# Side-chain replacements in a minibinder against ribosomal protein bS6

The binder covers the β-sheet face of bacterial small ribosomal subunit protein bS6, where exposed valines and leucines are bordered by aromatic and charged residues. All structures and outcomes described here come from computation, and none has been measured.

Target sequence: MLTEYEMVTLFHPRLDEEGVEQVSQWLQDRIASLGGEDITVIPWGRRKLAYPIQKQLEATYIQIDFKLDGSRVAELTRAMRIHEDIMRQLVVRKQDL

Starting 80-residue minibinder: SEELERLLAIVRDVMSLVERELGVRAEIHPHPLRGEPPIVVVRLAGSVPESILREYVAKLRERGAEVILLPNTFYIYFED

Backbone model:
């Protein structure tokens, strides 16, 4: 049974638009390789951070919504933790609204 | 878990100020994930300027939480 998730990812501002697109596609491919489905990208754009992170005052925010087996979520987050251009990532279950 | 309950206590404390001072309802959603640190998501039932919300982000940080802020939404967690 696949569960719905939302993932909020903050990319380092050194990435230009093309760089963000490449890492976003890499994330989508990784989700798909783990059996993920219904992948939707919501680009929030370049935004000011609420407080500095890694000495940066802004980041590029992308939300990716997807369905995935909950047992595979840790594999996804592990792959993201080691990526040098990802400053933060959070994965949460999507709420019924 | 004790970590989730500690995080929820911080979130509830700050969100009570948000509701009282701004007059908006704060929907608090805990997200425990097996094998992962807990995250609490708060969605506001009203449009609040980000500059005002940043004051409450500071309060959450004073209590030891990290925050990612999106329009009317707080993602609140402890740094590893």
């Amino acid at each position: 049974m696949l569960t719905e998730y939302e993932m909020v990812t903050l990319f380092h501002p050194r990435l230009d638009e093309e760089g963000v697109e490449q890492v976003s596609q890499w994330l989508q491919d990784r989700i798909a390789s783990l059996g993920g489905e219904d992948i939707t990208v919501i680009p929030w754009g370049r935004r000011k951070l609420a407080y500095p992170i890694q000495k940066q005052l802004e980041a590029t925010y992308i939300q990716i919504d997807f369905k995935l087996d909950g047992s595979r979520v840790a594999e996804l987050t592990r792959a993201m933790r080691i990526h040098e251009d990802i400053m933060r990532q959070l994965v949460v279950r999507k709420q019924d609204l | 878990s004790e970590e989730l309950e500690r995080l929820l206590a911080i979130v509830r404390d700050v969100m009570s100020l948000v509701e009282r001072e701004l007059g908006v309802r704060a929907e608090i959603h805990p997200h425990p994930l097996r094998g992962e640190p807990p995250i609490v998501v708060v969605r506001l039932a009203g449009s609040v300027p980000e500059s005002i919300l940043r004051e409450y982000v500071a309060k959450l940080r004073e209590r030891g939480a990290e925050v990612i802020l999106l329009p009317n939404t707080f993602y609140i967690y402890f740094e590893d």

Each round alters the baseline, the best design so far. Replacements are always in the binder and come in groups, so their individual effects can only be inferred.

## The central sheet and its rim

Round 1 puts methionine in place of Leu70 and aspartate in place of Glu79, and predicted binding is essentially unchanged. Methionine keeps leucine's contacts with target Val8, Trp44 and Tyr61 but loses Arg47, suggesting that a flexible hydrophobic chain is tolerated. Either acid at 79 only grazes the target. The starting design remains the baseline.

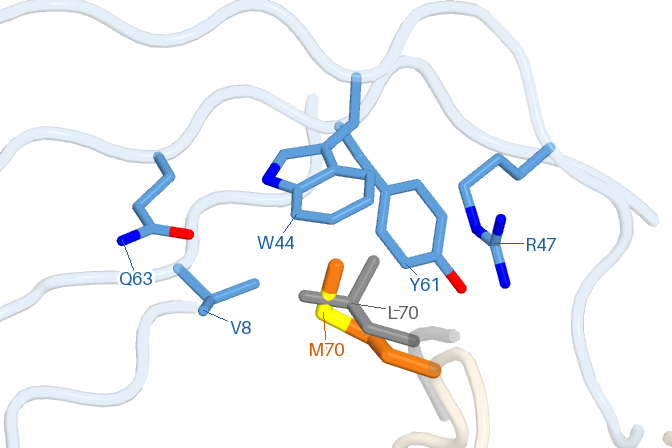
Methionine (orange) in place of Leu70 (gray), with target Val8, Trp44, Arg47 and Tyr61 (blue). Dashes in these pictures mark polar contacts in a single prediction; only those that persist from model to model count as bonds in the text.

With tryptophan in place of Arg54, glutamine in place of Ile68 and phenylalanine in place of Tyr77, round 2 greatly weakens the modelled interaction. Position 68, in the third strand, loses contact with target Leu10 and Arg88, plausibly because an amide suits this greasy patch poorly. The other replacements remove hydrogen bonds to the target's Lys48 backbone and Arg88.

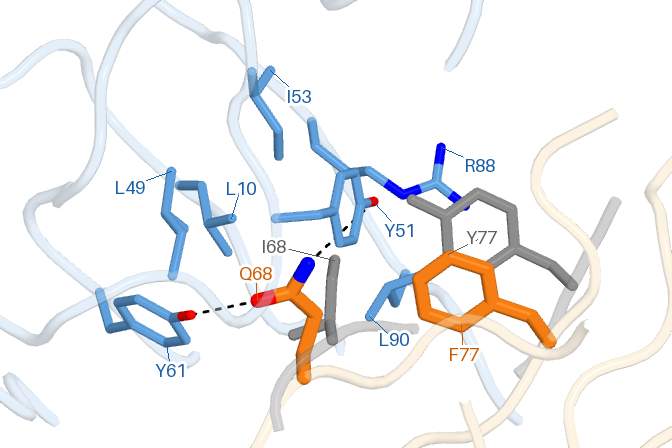
Glutamine in place of Ile68 and phenylalanine in place of Tyr77, with target Leu10, Tyr61, Arg88 and Leu90.

Round 3, serine in place of Glu27 and isoleucine in place of Val41, is predicted to destabilize the complex. The contacts do not explain why: position 27 has no lasting partner, and position 41 still rests against target Val92.

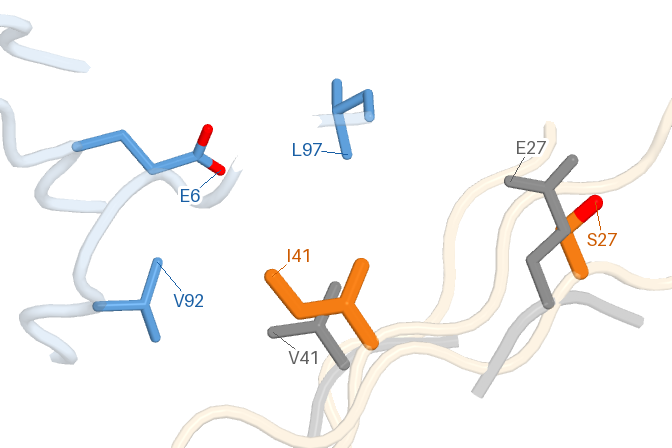
Isoleucine in place of Val41 and serine in place of Glu27, with target Glu6, Val92 and Leu97.

Round 4 introduces aspartate in place of both His31 and Ile68, with tyrosine in place of Val67; predicted binding is sharply reduced. No reliable bound arrangement emerges. The acids may be costly where the original residues covered target Val92, Leu10 and Leu90, since burying a charge strips away its water.

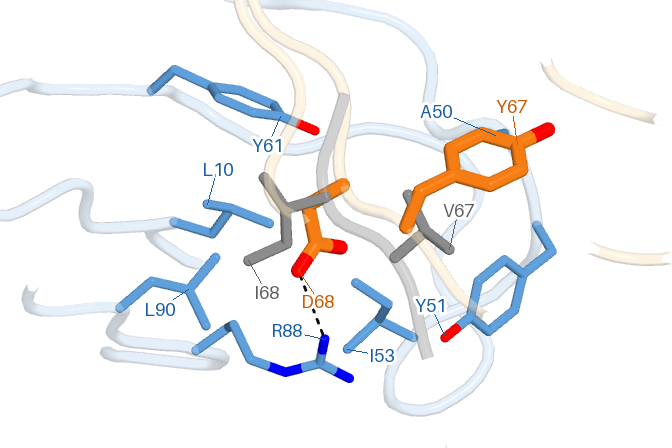
Aspartate in place of Ile68 and tyrosine in place of Val67, with target Leu10, Tyr51 and Leu90.

Threonine in place of Ile39 and aspartate in place of Glu50 leave predicted binding about level in round 5. Threonine, branched like isoleucine, still meets target Leu90 and Val92, while aspartate preserves the salt bridge to target Arg47. Neither is kept.

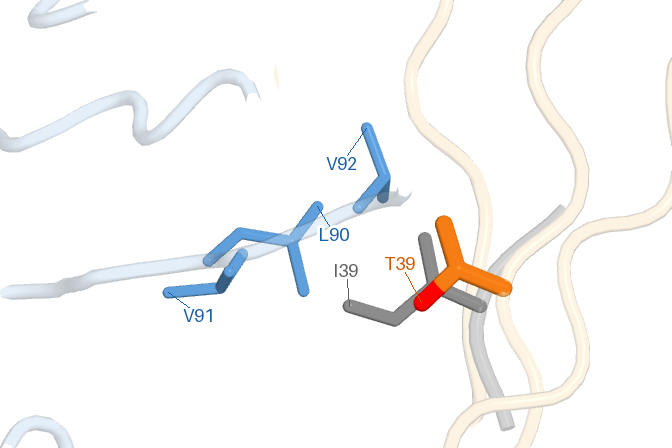
Threonine in place of Ile39, with target Leu90, Val91 and Val92.

## The sheet edge and flanking loops

Round 6, isoleucine in place of Glu27 and arginine in place of Tyr77, is predicted to stabilize the complex. In the fourth strand, tyrosine's contacts with target Arg88 and Leu90 give way to a hydrogen bond from the long arginine to the target's Gln89 backbone. Binder Glu66 trades its hydrogen bond to target Tyr51 for a salt bridge with Arg88. Ile27 has no lasting contact, making arginine the likelier contributor, and both enter the baseline.

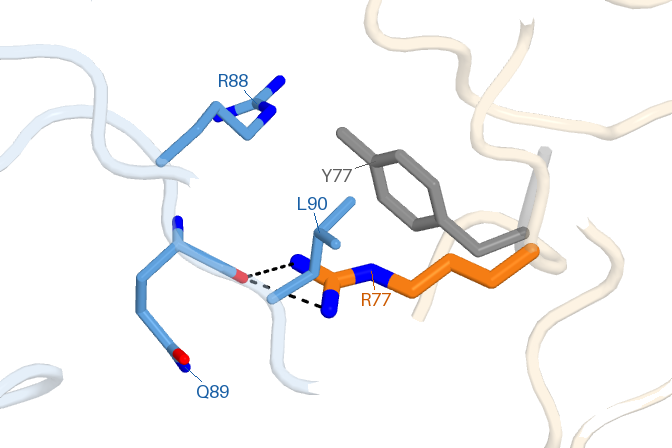
Arginine in place of Tyr77, with target Arg88, Gln89 and Leu90.

In round 7, with aspartate in place of Pro32 and valine in place of Arg61, the modelled interaction holds steady. Proline had only brushed the target, and valine maintains the second helix's contact with target Tyr51, which apparently needs no charge. The baseline stays.

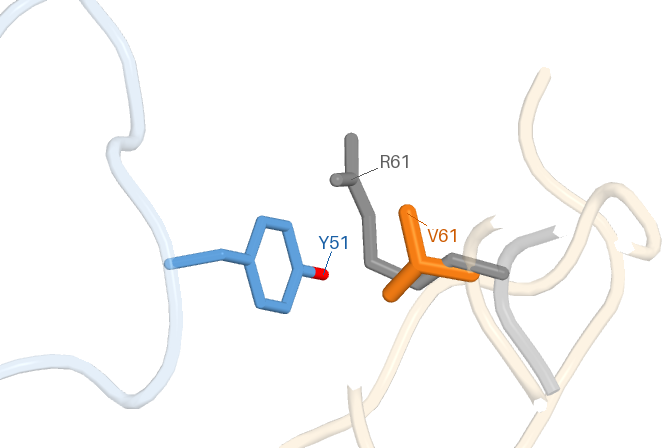
Valine in place of Arg61, with target Tyr51.

Round 8 puts methionine in place of Arg43 and glutamate in place of Arg77, greatly reducing predicted binding. The salt bridge to target Glu6 and the bond to the target's Gln89 backbone both disappear. Glutamate, which cannot donate that hydrogen bond, pairs with target Arg88 but apparently does not compensate.

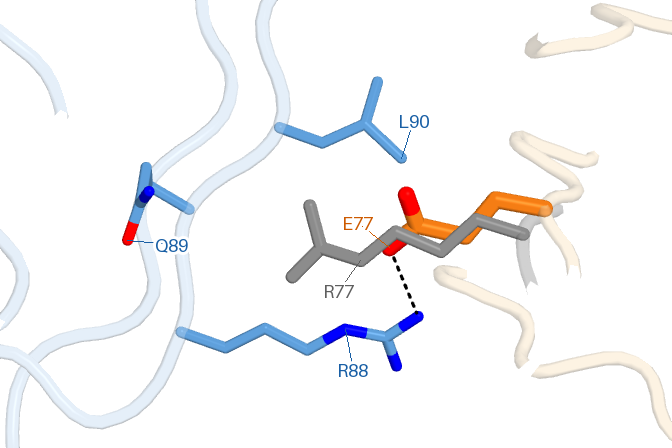
Glutamate in place of Arg77, with target Arg88, Gln89 and Leu90.

With serine in place of Pro30, lysine in place of Arg61 and tyrosine in place of Leu70, the modelled interaction gets weaker in round 9. Position 30 stays clear of the target, and lysine still meets target Tyr51. Tyr70 hydrogen-bonds to target Trp44 but leaves Val8 and Tyr61, suggesting that its ring fits leucine's site poorly.

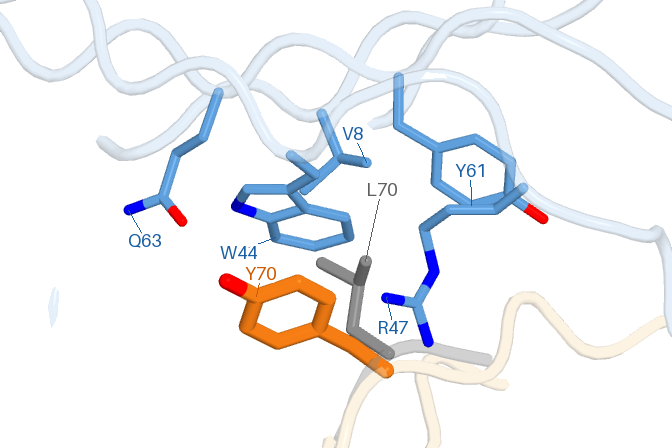
Tyrosine in place of Leu70, with target Val8, Trp44, Arg47 and Tyr61.

Round 10 brings tyrosine in place of Pro71 and glutamine in place of Arg77, and predicted binding is reduced. Tyrosine retains proline's contacts with target Trp44 and Arg47 and adds a hydrogen bond. The shorter glutamine loses the bond to target Gln89, which may outweigh that gain.

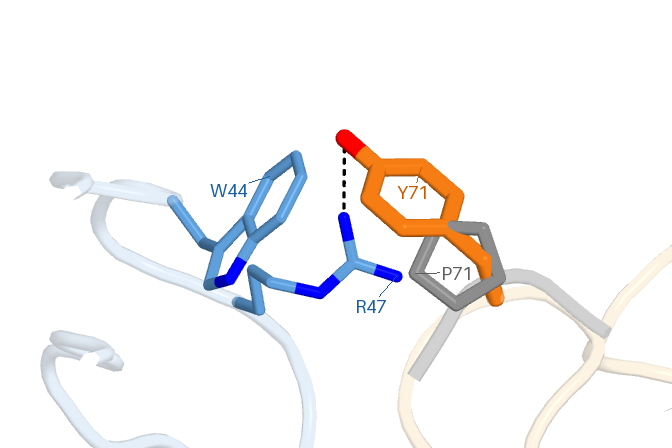
Tyrosine in place of Pro71, with target Trp44 and Arg47.

Histidine in place of Glu36, tryptophan in place of Arg61 and valine in place of Glu66 are predicted to destabilize the complex strongly in round 11. Tryptophan still lies against target Tyr51, but salt bridges to target Arg81 and Arg88 vanish, as does binder Arg77's bond to Gln89. These polar losses probably add up.

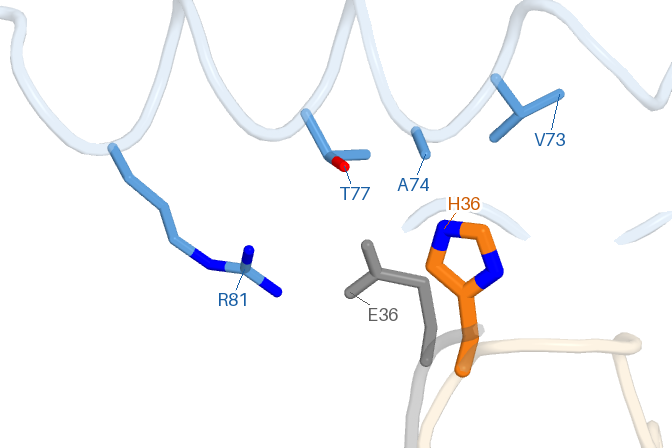
Histidine in place of Glu36, with target Val73, Ala74, Thr77 and Arg81.

## The last strand and the basic rim

Round 12 has phenylalanine in place of Leu33, asparagine in place of Val41 and valine in place of Arg77; the modelled interaction gets much weaker. Phenylalanine gains packing against target Val91 and Val92. However, the polar asparagine leaves Val92, and valine's side chain cannot hydrogen-bond to target Gln89, two plausible costs.

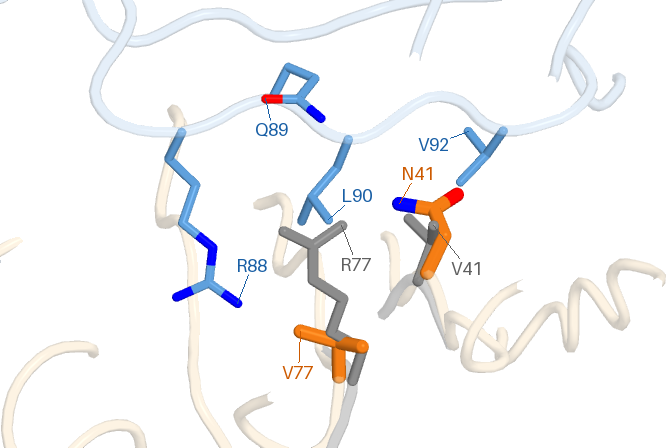
Valine in place of Arg77 and asparagine in place of Val41, with target Gln89, Leu90 and Val92.

In round 13, tyrosine in place of Leu33, phenylalanine in place of Leu69 and methionine in place of Tyr75 greatly reduce predicted binding. Tyr33 adds hydrogen bonds to the target backbone, and position 69 still touches target Ala50. Methionine covers target Val8 and Leu90 but lacks the hydroxyl that bonded to Glu6, which may be the important loss.

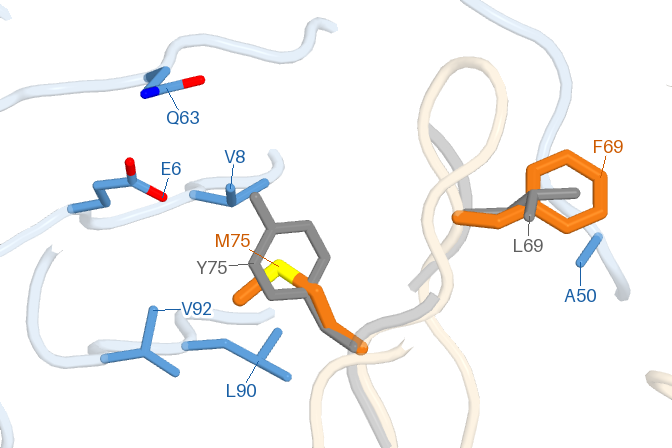
Methionine in place of Tyr75 and phenylalanine in place of Leu69, with target Glu6, Val8, Ala50 and Leu90.

Round 14 combines phenylalanine in place of Arg34, arginine in place of Glu50 and glycine in place of Arg77, and is predicted to destabilize the complex severely. Position 34 had little contact to lose. Likelier causes are the positive charge now facing target Arg47, formerly a salt-bridge partner, and the missing bond to target Gln89.

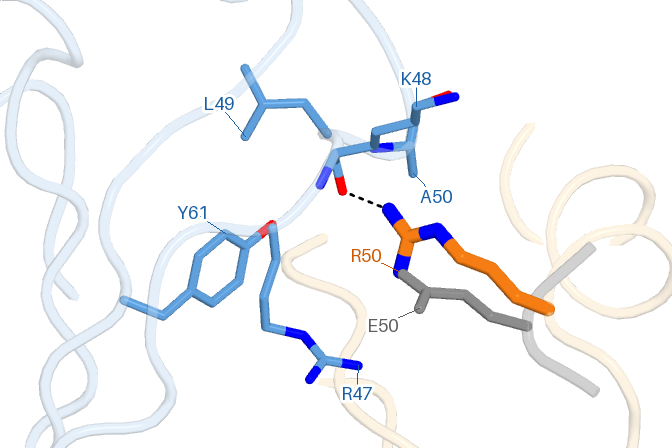
Arginine in place of Glu50, with target Arg47 and Lys48.

Round 15 puts valine in place of His31, Glu36 and Ile39 alike, and predicted binding is improved. Val31 lies against target Val92, Arg93 and Asp96, Val36 meets target Thr77, and Val39 reaches target Leu90 as well as Val92. Binder His29 gains a hydrogen bond to the target's Asp96 backbone. Closer packing may offset the loss of His31's hydrogen bond to the target's Arg93 backbone and of salt bridges to target Arg81 and Glu6. All three valines join the baseline.

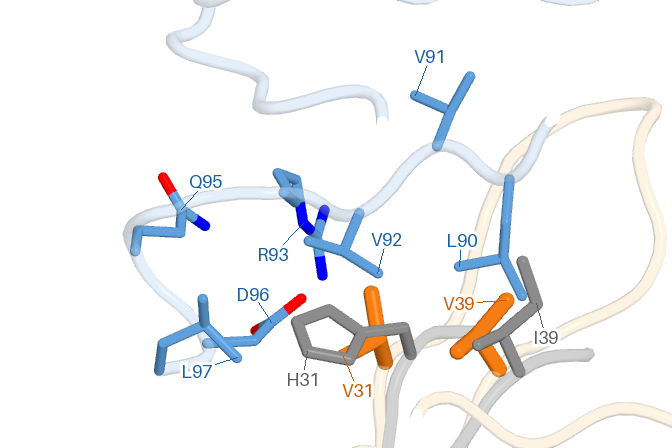
Valine in place of His31 and of Ile39, with target Leu90, Val92, Arg93 and Asp96.

With phenylalanine in place of Val31 and leucine in place of Pro71, round 16 makes the modelled interaction far weaker. The larger ring touches target Gln95 instead of Asp96, while leucine keeps target Trp44 but loses Arg47. Added bulk or the loss of proline's rigidity could be responsible.

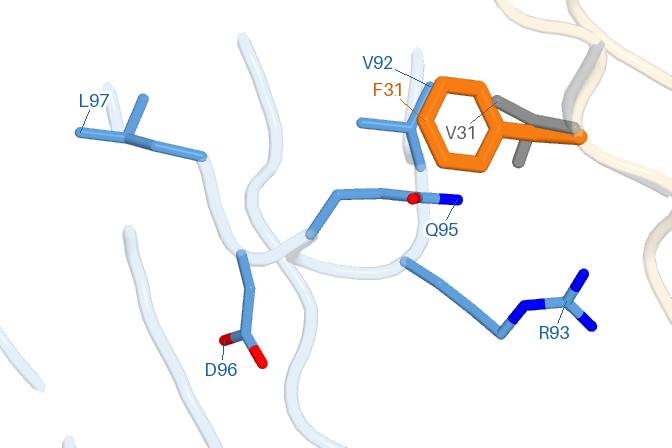
Phenylalanine in place of Val31, with target Val92, Arg93, Gln95 and Asp96.

Round 17 introduces phenylalanine in place of Leu33, glutamine in place of Glu66 and tyrosine in place of Leu70; predicted binding is steeply reduced. The complex is too uncertain to assign contacts. Glutamine cannot sustain the salt bridge to target Arg88, and both aromatic replacements have accompanied earlier declines.

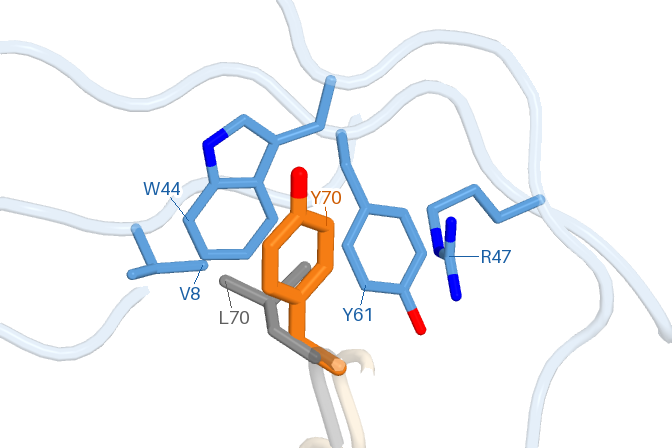
Tyrosine in place of Leu70, with target Val8, Trp44, Arg47 and Tyr61.

Glutamate in place of Val31 and tyrosine in place of Arg61, in round 18, are predicted to destabilize the complex greatly. Tyrosine preserves contact with target Tyr51. Glutamate hydrogen-bonds to target Gln95, but the binder's contacts with Asp96 and Leu97 disappear, perhaps because the acidic target tail repels it.

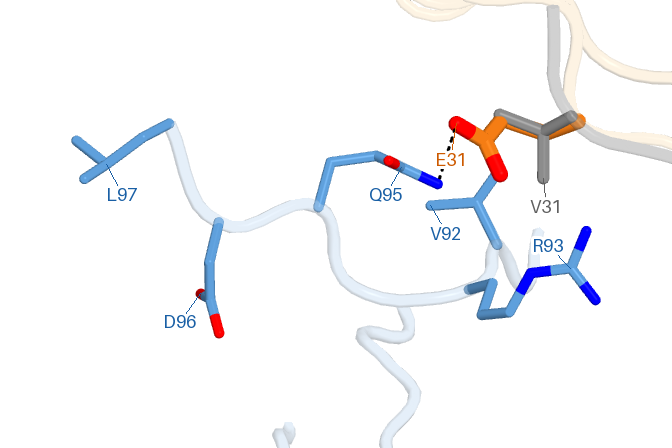
Glutamate in place of Val31, with target Val92, Gln95, Asp96 and Leu97.

Round 19, lysine in place of Arg34 and glutamate in place of Arg54, leaves predicted binding about the same. Glutamate gains a salt bridge to target Lys48, while lysine largely gives up contact with target Gly70 and Ser71. These effects may cancel or both be small, and neither replacement is kept.

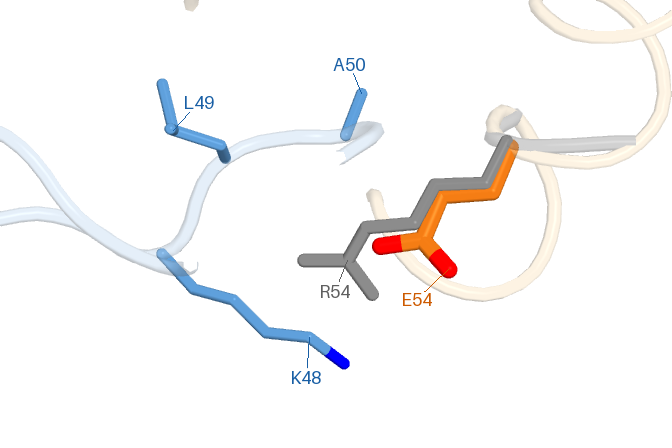
Glutamate in place of Arg54, with target Lys48, Leu49 and Ala50.

## The whole interface

The best design is the round 15 baseline, carrying Ile27, Val31, Val36, Val39 and Arg77. Its predicted binding is greatly improved over the start, and its interface is modelled with confidence.

Final sequence: SEELERLLAIVRDVMSLVERELGVRAIIHPVPLRGVPPVVVVRLAGSVPESILREYVAKLRERGAEVILLPNTFYIRFED

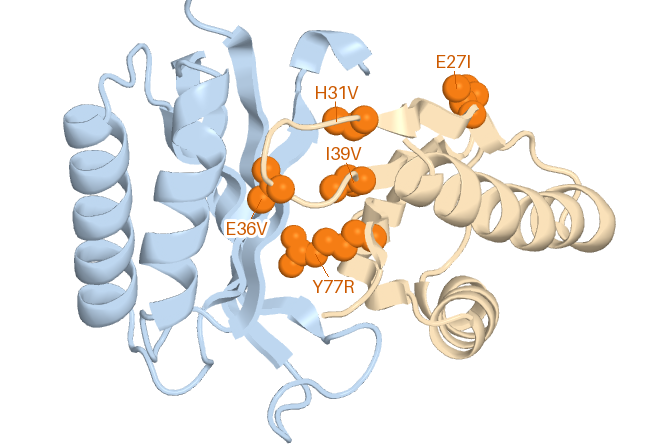
The final complex, with the target pale blue, the binder pale orange and side chains that differ from the start as orange spheres.

The predictions favor compact hydrophobic side chains over the target's sheet. Binder valines at 31, 39 and 41 surround target Val92, and Val36 meets the neighboring helix. Binder Ile68 covers target Leu10 and Leu90, while Leu70 and Pro71 lie against target Trp44.

Around this core, the favored polar partners are an acid at binder position 50 for target Arg47, Glu66 for target Arg88, Tyr75 for target Glu6 and Arg77 for the target's Gln89 backbone. Binder position 61 reaches target Tyr51 with varied side chains.

Although no replacement is tested alone, the predictions disfavor acids or phenylalanine at binder position 31, polar residues at 41 or 68, aromatics at 33, tyrosine at 70, positive charge at 50 and removal of Arg77.